# A helical minibinder on the face of a DUF4115 domain

Our target is a DUF4115 domain-containing protein from Burkholderiaceae: RAGVSAAAPAQPASVAVAAGQSMVELKVKQDSWFSVRDKSGKELFSGLVRGGEAKQVAGDGPFKVTIGNKAGLDTVAFDGKPVDPAKYSAARGNVARFTLP

Our starting design is an 81-residue minibinder: SRAEAERVEREVLRAFDREMRAARSFPAKAKREFREMIGDHMELYTAMKQAGRPSADELALALRFFRQDARDFKRENGLPQ

Modelled complex:
Amino acid sequence: RAGVSAAAPAQPASVAVAAGQSMVELKVKQDSWFSVRDKSGKELFSGLVRGGEAKQVAGDGPFKVTIGNKAGLDTVAFDGKPVDPAKYSAARGNVARFTLP
Amino acid sequence: SRAEAERVEREVLRAFDREMRAARSFPAKAKREFREMIGDHMELYTAMKQAGRPSADELALALRFFRQDARDFKRENGLPQ
Repeated sequence: RAGVSAAAPAQPASVAVAAGQSMVELKVKQDSWFSVRDKSGKELFSGLVRGGEAKQVAGDGPFKVTIGNKAGLDTVAFDGKPVDPAKYSAARGNVARFTLP
Repeated sequence: SRAEAERVEREVLRAFDREMRAARSFPAKAKREFREMIGDHMELYTAMKQAGRPSADELALALRFFRQDARDFKRENGLPQ
């Protein structure tokens, strides 16, 4: 039946995003470790993400993201939109550092 | 274990130091790029420490990836291992 009940947007429900904040999602195919910092340089996340899993980090953009195993990265999304791989694939070596947006 | 984590942490720090010293003999462009690569790994290590005490497993992964990255850089640039 055409319901007018819950019209909640179909967003990932694992991390609440406050008004004015943004979210980064990191999906990896191999064990990879990350650092995500907000615009003030405060560390929002640092740690290991196991291959096949994802990590969501919310905060005040722009974000500074560092990944310690770029070859193990699957996708990066900013506010639900996939980030163009060119933003992080041009870095030399297996450590990538980039800003989002 | 804590003792194992401390042992691996010392190996990480020694690996950084060894590669910084090896870079002294590199041509100027390669030296700059190699030191930048080391700096990226050192920054990630610093972030691990700031977030809390890293486990031996996390440190061992950091060490393995750093050593691999350093080896790959030298190979790609025709530098001695």

The site spans several target strands, which carry Trp33, Arg37, Ser46, Leu48, Thr66 and Arg97, and nearby loops, including Asp31, Gly68, Asn69 and the stretch from Arg92 to Val95. The binder meets it with its second and third helices.

Every structure and binding effect here is computed, with nothing measured. A script chooses the substitutions, always in the binder, and we compare each mutant with the current lead, the best design so far.

## The two helices against the strands

We begin with L44Q, A51S and D69F. In helix 2, Leu44 rests on the target's Trp33 and Thr66, while Ala51 grazes its Ser46. In helix 3, Asp69 lies against target Gly93 and Asn94 and hydrogen-bonds to the latter's backbone. The predicted verdict is a large loss. No reliable binding arrangement emerges, perhaps because a nonpolar contact and a hydrogen bond go at once.

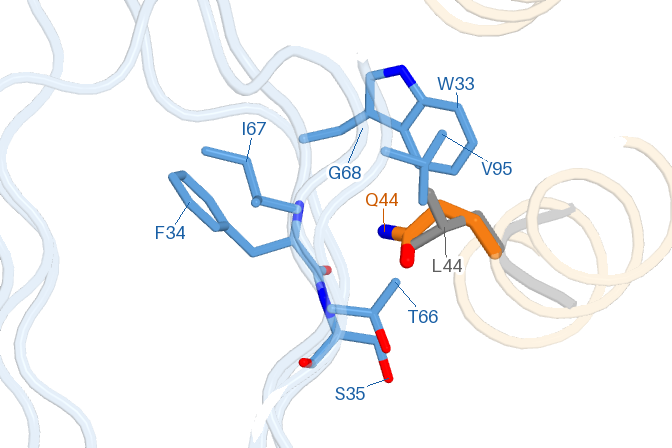
L44Q laid onto the earlier pose near target Trp33, Thr66 and Val95, with the old side chain gray, the new one orange and target residues blue. The close-ups each come from a single predicted structure, whose polar contacts are dashed; the discussion ignores those that don't recur across predictions.

Next come L44R and L61F, replacing the leucine on target Trp33 and Thr66 and the helix 3 leucine on target Leu48. This binder is predicted to bind far less tightly. Its placement is uncertain; burying a charge at 44 could be costly, as could extra bulk at 61.

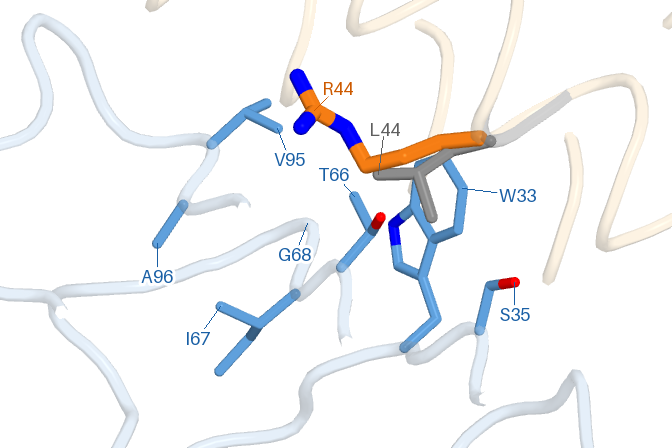
L44R laid onto the earlier pose near target Trp33, Thr66 and Gly68.

Now take Y45F, A47V and F65L. In the binder, Tyr45 has no lasting target contact, Ala47 makes a backbone hydrogen bond to target Ser46, and Phe65 leans on target Asn69. The computed outcome is no real change, so we keep the starting design. Val47 only brushes the target, Leu65 still meets Asn69, and Leu61 picks up target Asp31. These small shifts may balance out.

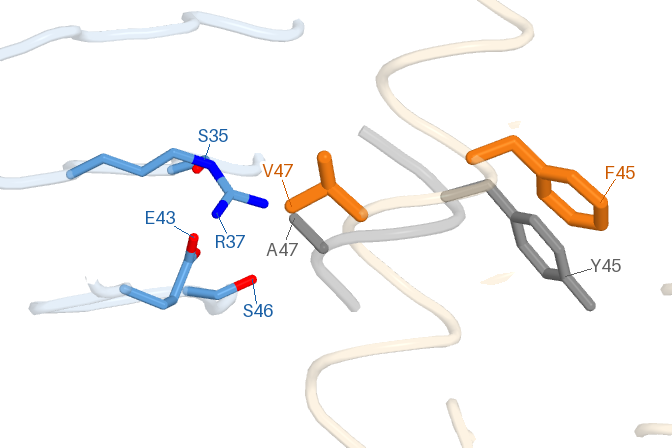
A47V and Y45F, with target Ser35, Arg37, Glu43 and Ser46.

Y45W, L61D and D69S change that same tyrosine, the leucine on target Leu48 and the aspartate at target Asn94. Predicted affinity turns out far lower, and the complex cannot be modelled with confidence. A carboxylate is a poor partner for leucine, and serine may be too short to reach the loop, but we cannot separate the effects.

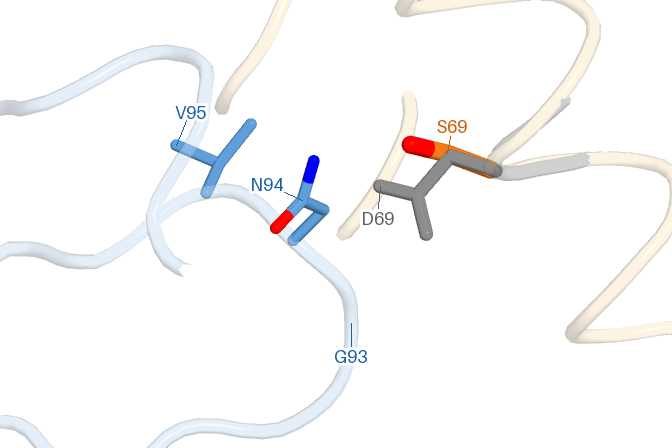
D69S laid onto the earlier pose beside target Gly93, Asn94 and Val95.

A51S returns, now with A56P. Ala51 skims target Ser46, and Ala56, in helix 3, makes no steady contact. The computed verdict is neutral, and the current lead stays. Ser51 gains a hydrogen bond to the Ser46 backbone, which may merely replace one to water. This suggests that our opening mutant suffered from its other substitutions.

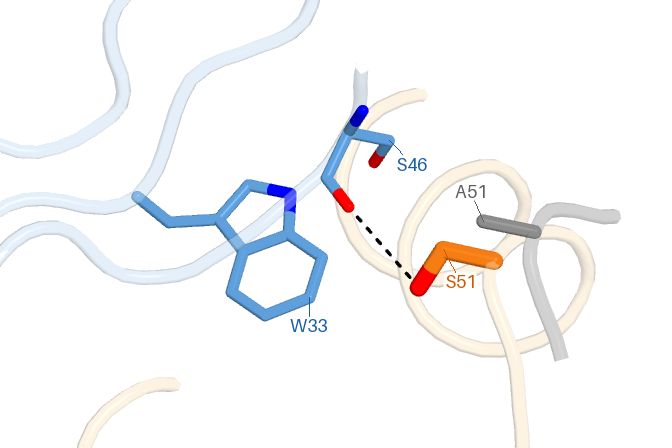
A51S, with target Trp33 and Ser46.

## Around the target's Trp33 and Asn69

Consider A47K and F65H, at the alanine bonded to target Ser46 and the phenylalanine on target Asn69. This binder is expected to bind far more tightly, and it becomes the current lead. Lys47 lies across the target's Trp33 and Thr66, despite the like charge of its Arg37 nearby. His65 keeps the Asn69 contact and adds a hydrogen bond, while Leu61 settles against target Asp31 and Ser32. Lysine's hydrocarbon stem and histidine's polar ring could both contribute.

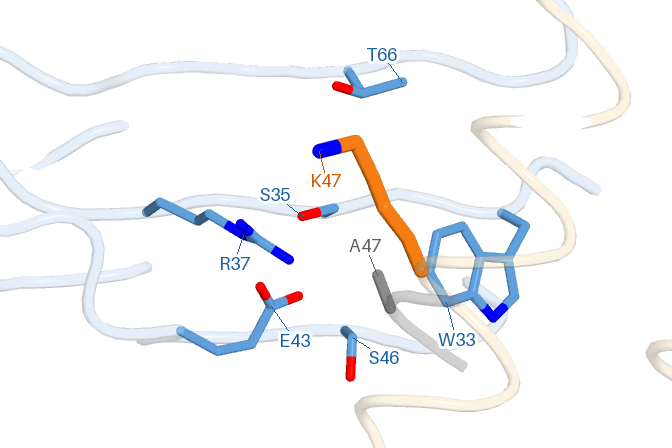
A47K, with target Trp33, Arg37, Ser46 and Thr66.

With both carried forward, we try A51Q and E58Y. Ala51 sits at the edge of the site, and Glu58, in helix 3, now both touches and hydrogen-bonds to target Trp33. The predicted outcome is a large loss of binding, with no dependable pose. Tyrosine may be unable to reproduce that bond, or glutamine may crowd the edge.

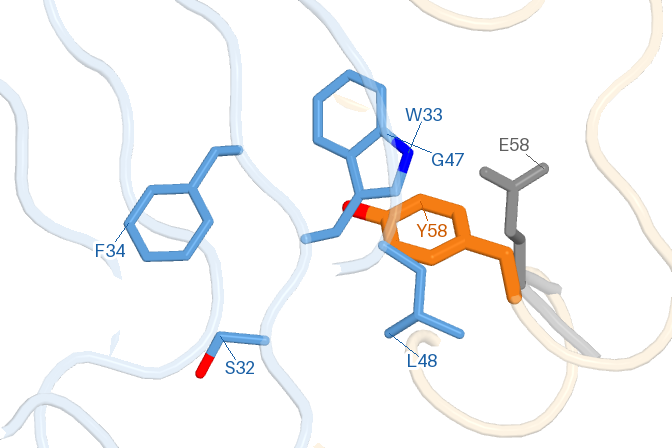
E58Y laid onto the earlier pose near target Ser32, Trp33 and Leu48.

L44R and E58I change two neighbors of target Trp33: Leu44, which now also touches target Gly68, and the hydrogen-bonding Glu58. Computed affinity comes out far lower. The binder finds no convincing position, plausibly because arginine brings charge into a snug spot and isoleucine's side chain cannot hydrogen-bond.

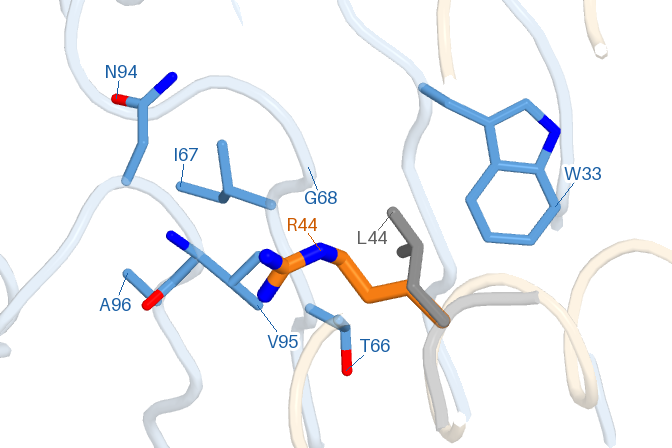
L44R laid onto the earlier pose among target Trp33, Thr66, Gly68 and Val95.

Next we pair P54A, in a binder loop with no steady target contact, with H65Q, at the histidine bonded to target Asn69. The predicted verdict is a large loss. Gln65 touches Asn69 without the hydrogen bond. Elsewhere, Lys47 leaves target Trp33, and the bonds from Glu58 to that tryptophan and from Gln50 to target Arg37 disappear. Losing the histidine may shift the binder, or losing the proline may loosen its loop.

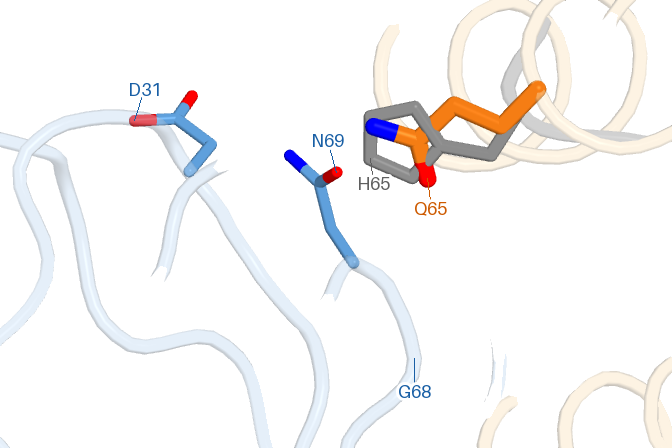
H65Q, with target Asp31, Gly68 and Asn69.

K47Y, E58K and H65R replace the lysine on target Trp33 and Thr66, the glutamate bonded to Trp33 and the histidine bonded to target Asn69. We expect this mutant to bind much less tightly. It has no trustworthy pose to inspect, though reversing the charge at 58 removes a hydrogen-bond acceptor, which could matter.

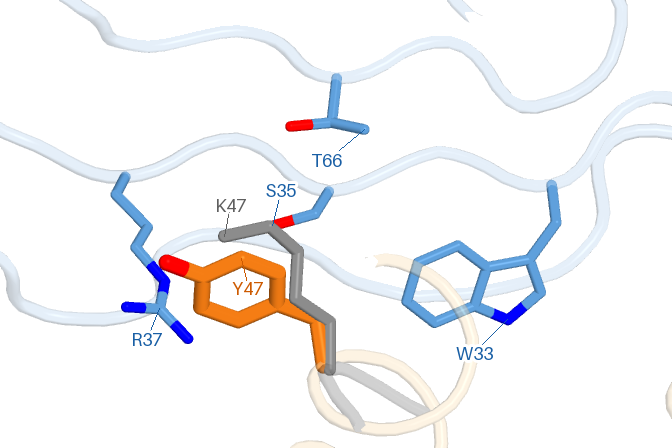
K47Y laid onto the earlier pose near target Trp33, Arg37 and Thr66.

## From the strands to the loop around Val95

L44H and D69L alter the leucine against target Trp33 and Gly68 and the aspartate bonded to target Asn94. The modelled outcome is a steep loss of binding, with placement again uncertain. A polar ring enters a nonpolar contact while a nonpolar side chain replaces a polar one, and either mismatch might suffice.

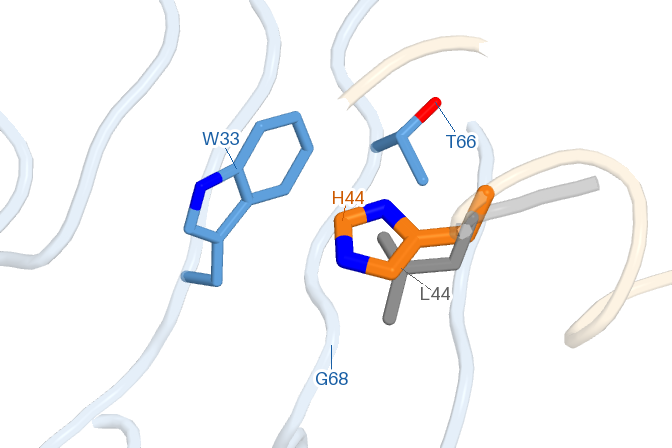
L44H laid onto the earlier pose near target Trp33, Thr66 and Gly68.

Now come H41L, L44V and K47S, along helix 2. His41 touches target Val95, Leu44 touches target Trp33 and Gly68, and Lys47 covers target Trp33 and Thr66. Predicted affinity is far lower. Leu41 keeps its contact, Val44 trades Gly68 for Val95, and Ser47 hydrogen-bonds to the target's Trp33, Glu43 and Ser46. But Ser47 misses Thr66, Glu58 loses Trp33, and Leu61 loses target Asp31. The new bonds apparently cannot make up for the disturbed packing.

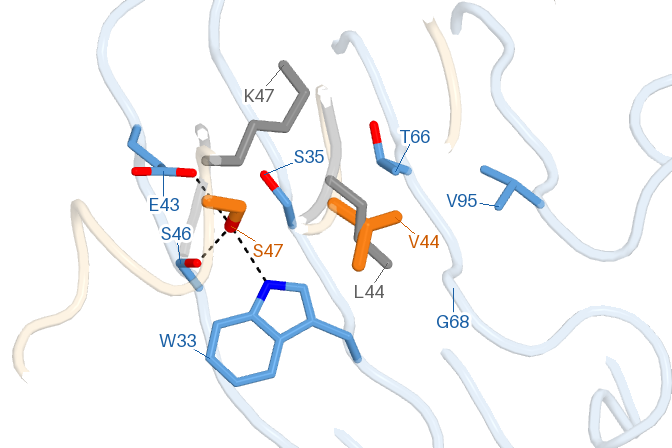
K47S and L44V, with target Trp33, Glu43, Ser46, Thr66 and Val95.

E33Q, L44M and M48Y change the binder's Glu33, salt-bridged to target Arg92, and its Leu44 and Met48, both on target Trp33. The computed verdict is a large loss, without a credible pose. Methionine and tyrosine can both pack against aromatic rings, so the trouble may be shape, although the salt bridge goes too.

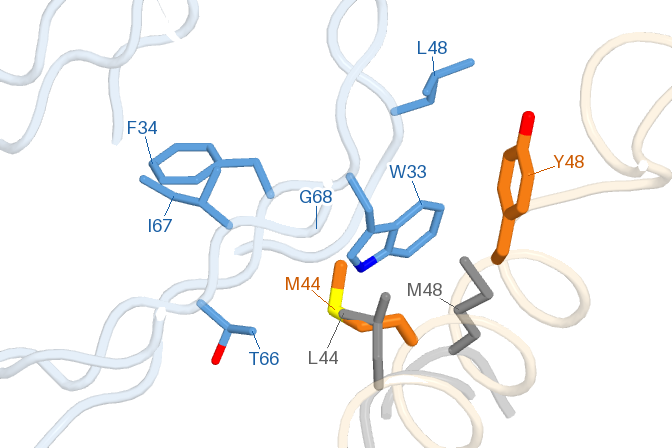
L44M and M48Y laid onto the earlier pose near target Trp33, Leu48 and Thr66.

## The target's arginines and the rim

E33R and E43I remove two binder glutamates, salt-bridged to target Arg92 and Arg97 respectively. This mutant is predicted to bind about as tightly as the current lead, which we retain. Arg33 makes no steady contact, while Ile43 rests against Arg97. Both bridges seem dispensable, perhaps because they are exposed to water or the new packing compensates. That points suspicion for the previous loss toward positions 44 and 48.

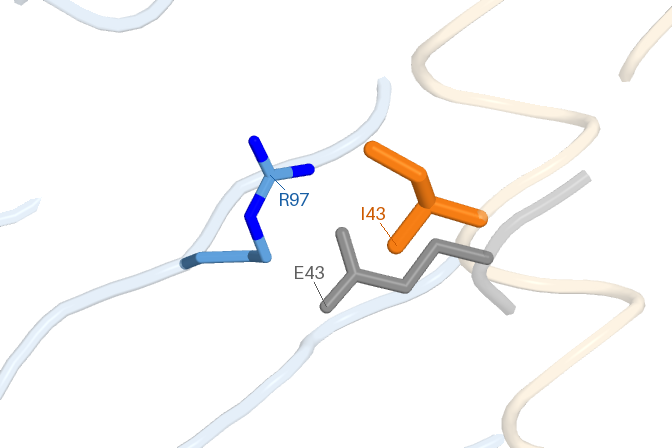
E43I, with target Arg97.

A51D, L61Y and D69F replace the rim alanine, the leucine on target Asp31 and Ser32, and the aspartate at target Asn94. The predicted outcome is a large drop in binding. No well-defined complex appears; two bulky rings on helix 3 may keep it from seating, though the new charge could also contribute.

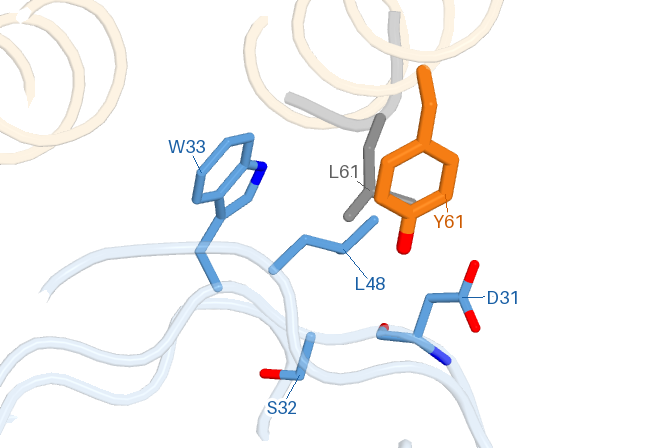
L61Y laid onto the earlier pose near target Asp31, Ser32, Trp33 and Leu48.

Then we have A30P, E43F and K47L. In the binder, Ala30 has no steady target contact, Glu43 pairs with target Arg97, and Lys47 lies on target Trp33 and Thr66. Predicted affinity turns out higher, and all three pass into the current lead. Phe43 packs against target Thr66 and Arg97, while Leu47 keeps lysine's packing without putting positive charge beside target Arg37. Either could explain the gain; Pro30 stays clear of the target.

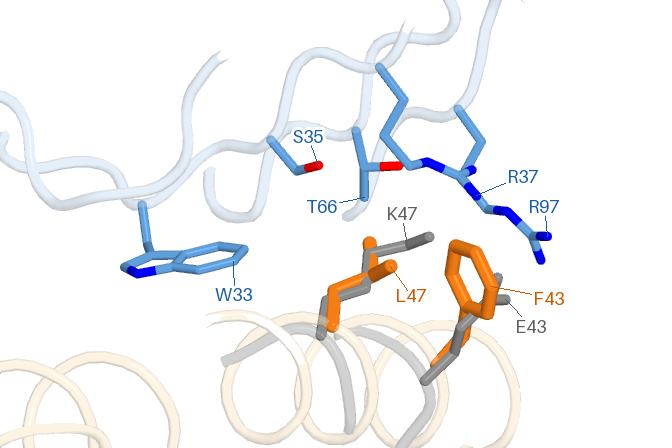
K47L and E43F, with target Trp33, Arg37, Thr66 and Arg97.

We move to E36Q, M37N and A51L. Binder Glu36 forms a salt bridge with target Arg92, Met37 grazes target Gly93, and Ala51 brushes the target's Glu43 and Ser46. The modelled verdict is a large loss. Gln36 loses the bridge, Asn37 remains marginal, and Leu51 reaches the target's Trp33 and Glu43. The missing bridge or crowding at 51 may be responsible, but the contacts do not settle it.

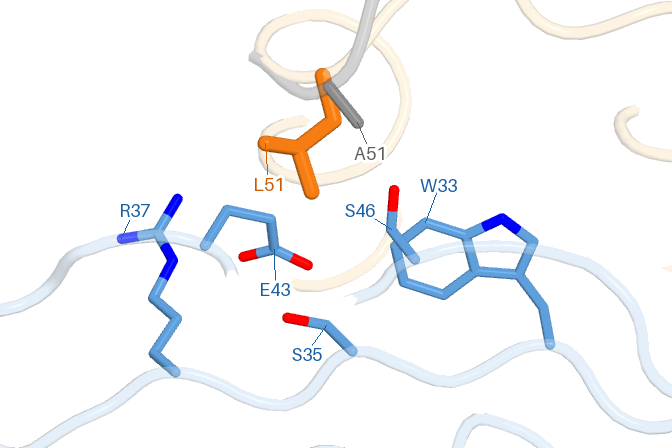
A51L, with target Trp33, Arg37, Glu43 and Ser46.

H41Y and L47E replace the histidine on target Val95 and the leucine on target Trp33 and Thr66. This binder is expected to bind about as tightly as the current lead, so neither is adopted. Tyr41 still meets Val95, and Glu47 keeps Trp33 while forming a salt bridge with target Arg37. That bridge may be offset by losses: Glu47 misses Thr66, His65 drops its bond to target Asn69, and Asp69 no longer packs on target Gly93 and Asn94.

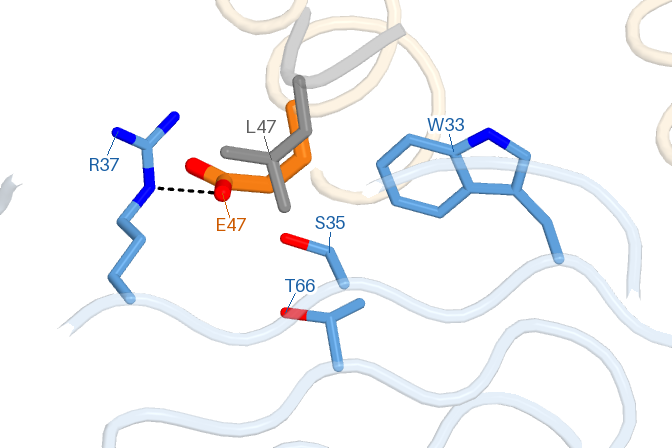
L47E, with target Trp33, Ser35, Arg37 and Thr66.

## What this surface asks of a binder

The best design overall carries A30P, E43F, A47L and F65H: SRAEAERVEREVLRAFDREMRAARSFPAKPKREFREMIGDHMFLYTLMKQAGRPSADELALALRHFRQDARDFKRENGLPQ

Its interface is modelled with confidence, and it is predicted to bind far better than the starting design.

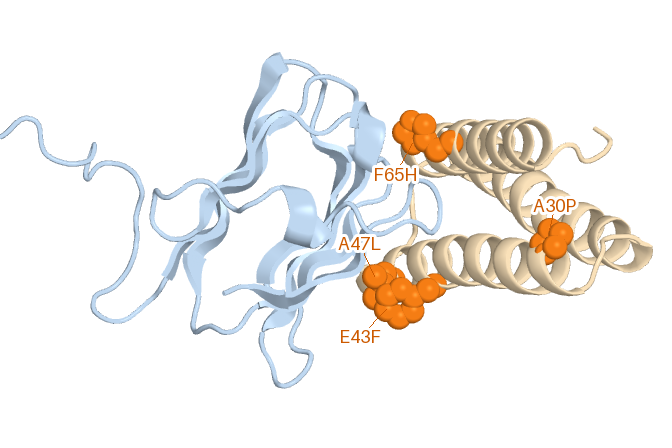
The final complex, with the target pale blue, the binder pale orange and side chains that differ from the start as orange spheres.

Every mutant combines substitutions, so our lessons about single positions are inferences. The predictions favor surrounding the target's Trp33 with binder Leu44, Leu47 and Met48, plus a hydrogen bond from Glu58. Position 47 seems to suit a side chain long enough to pack on that ring: leucine, lysine and glutamate all serve. At binder position 43, they favor phenylalanine lying across target Thr66 and Arg97.

Around that center, they favor binder Leu61 against target Asp31 and Ser32, His65 bonded to target Asn69, and Asp69 bonded to the backbone of target Asn94. Binder Glu36 and Asp40 supply negative charge for target Arg92 and Arg97, and either histidine or tyrosine at 41 can cover target Val95.

What should we avoid? Every mutant that replaces binder Leu44, Glu58, Leu61 or Asp69 is predicted to bind far worse, as are those with glutamine or arginine at 65, or anything larger than serine at 51. The predictions favor preserving the close fit around the target's tryptophan over adding polar contacts at its expense.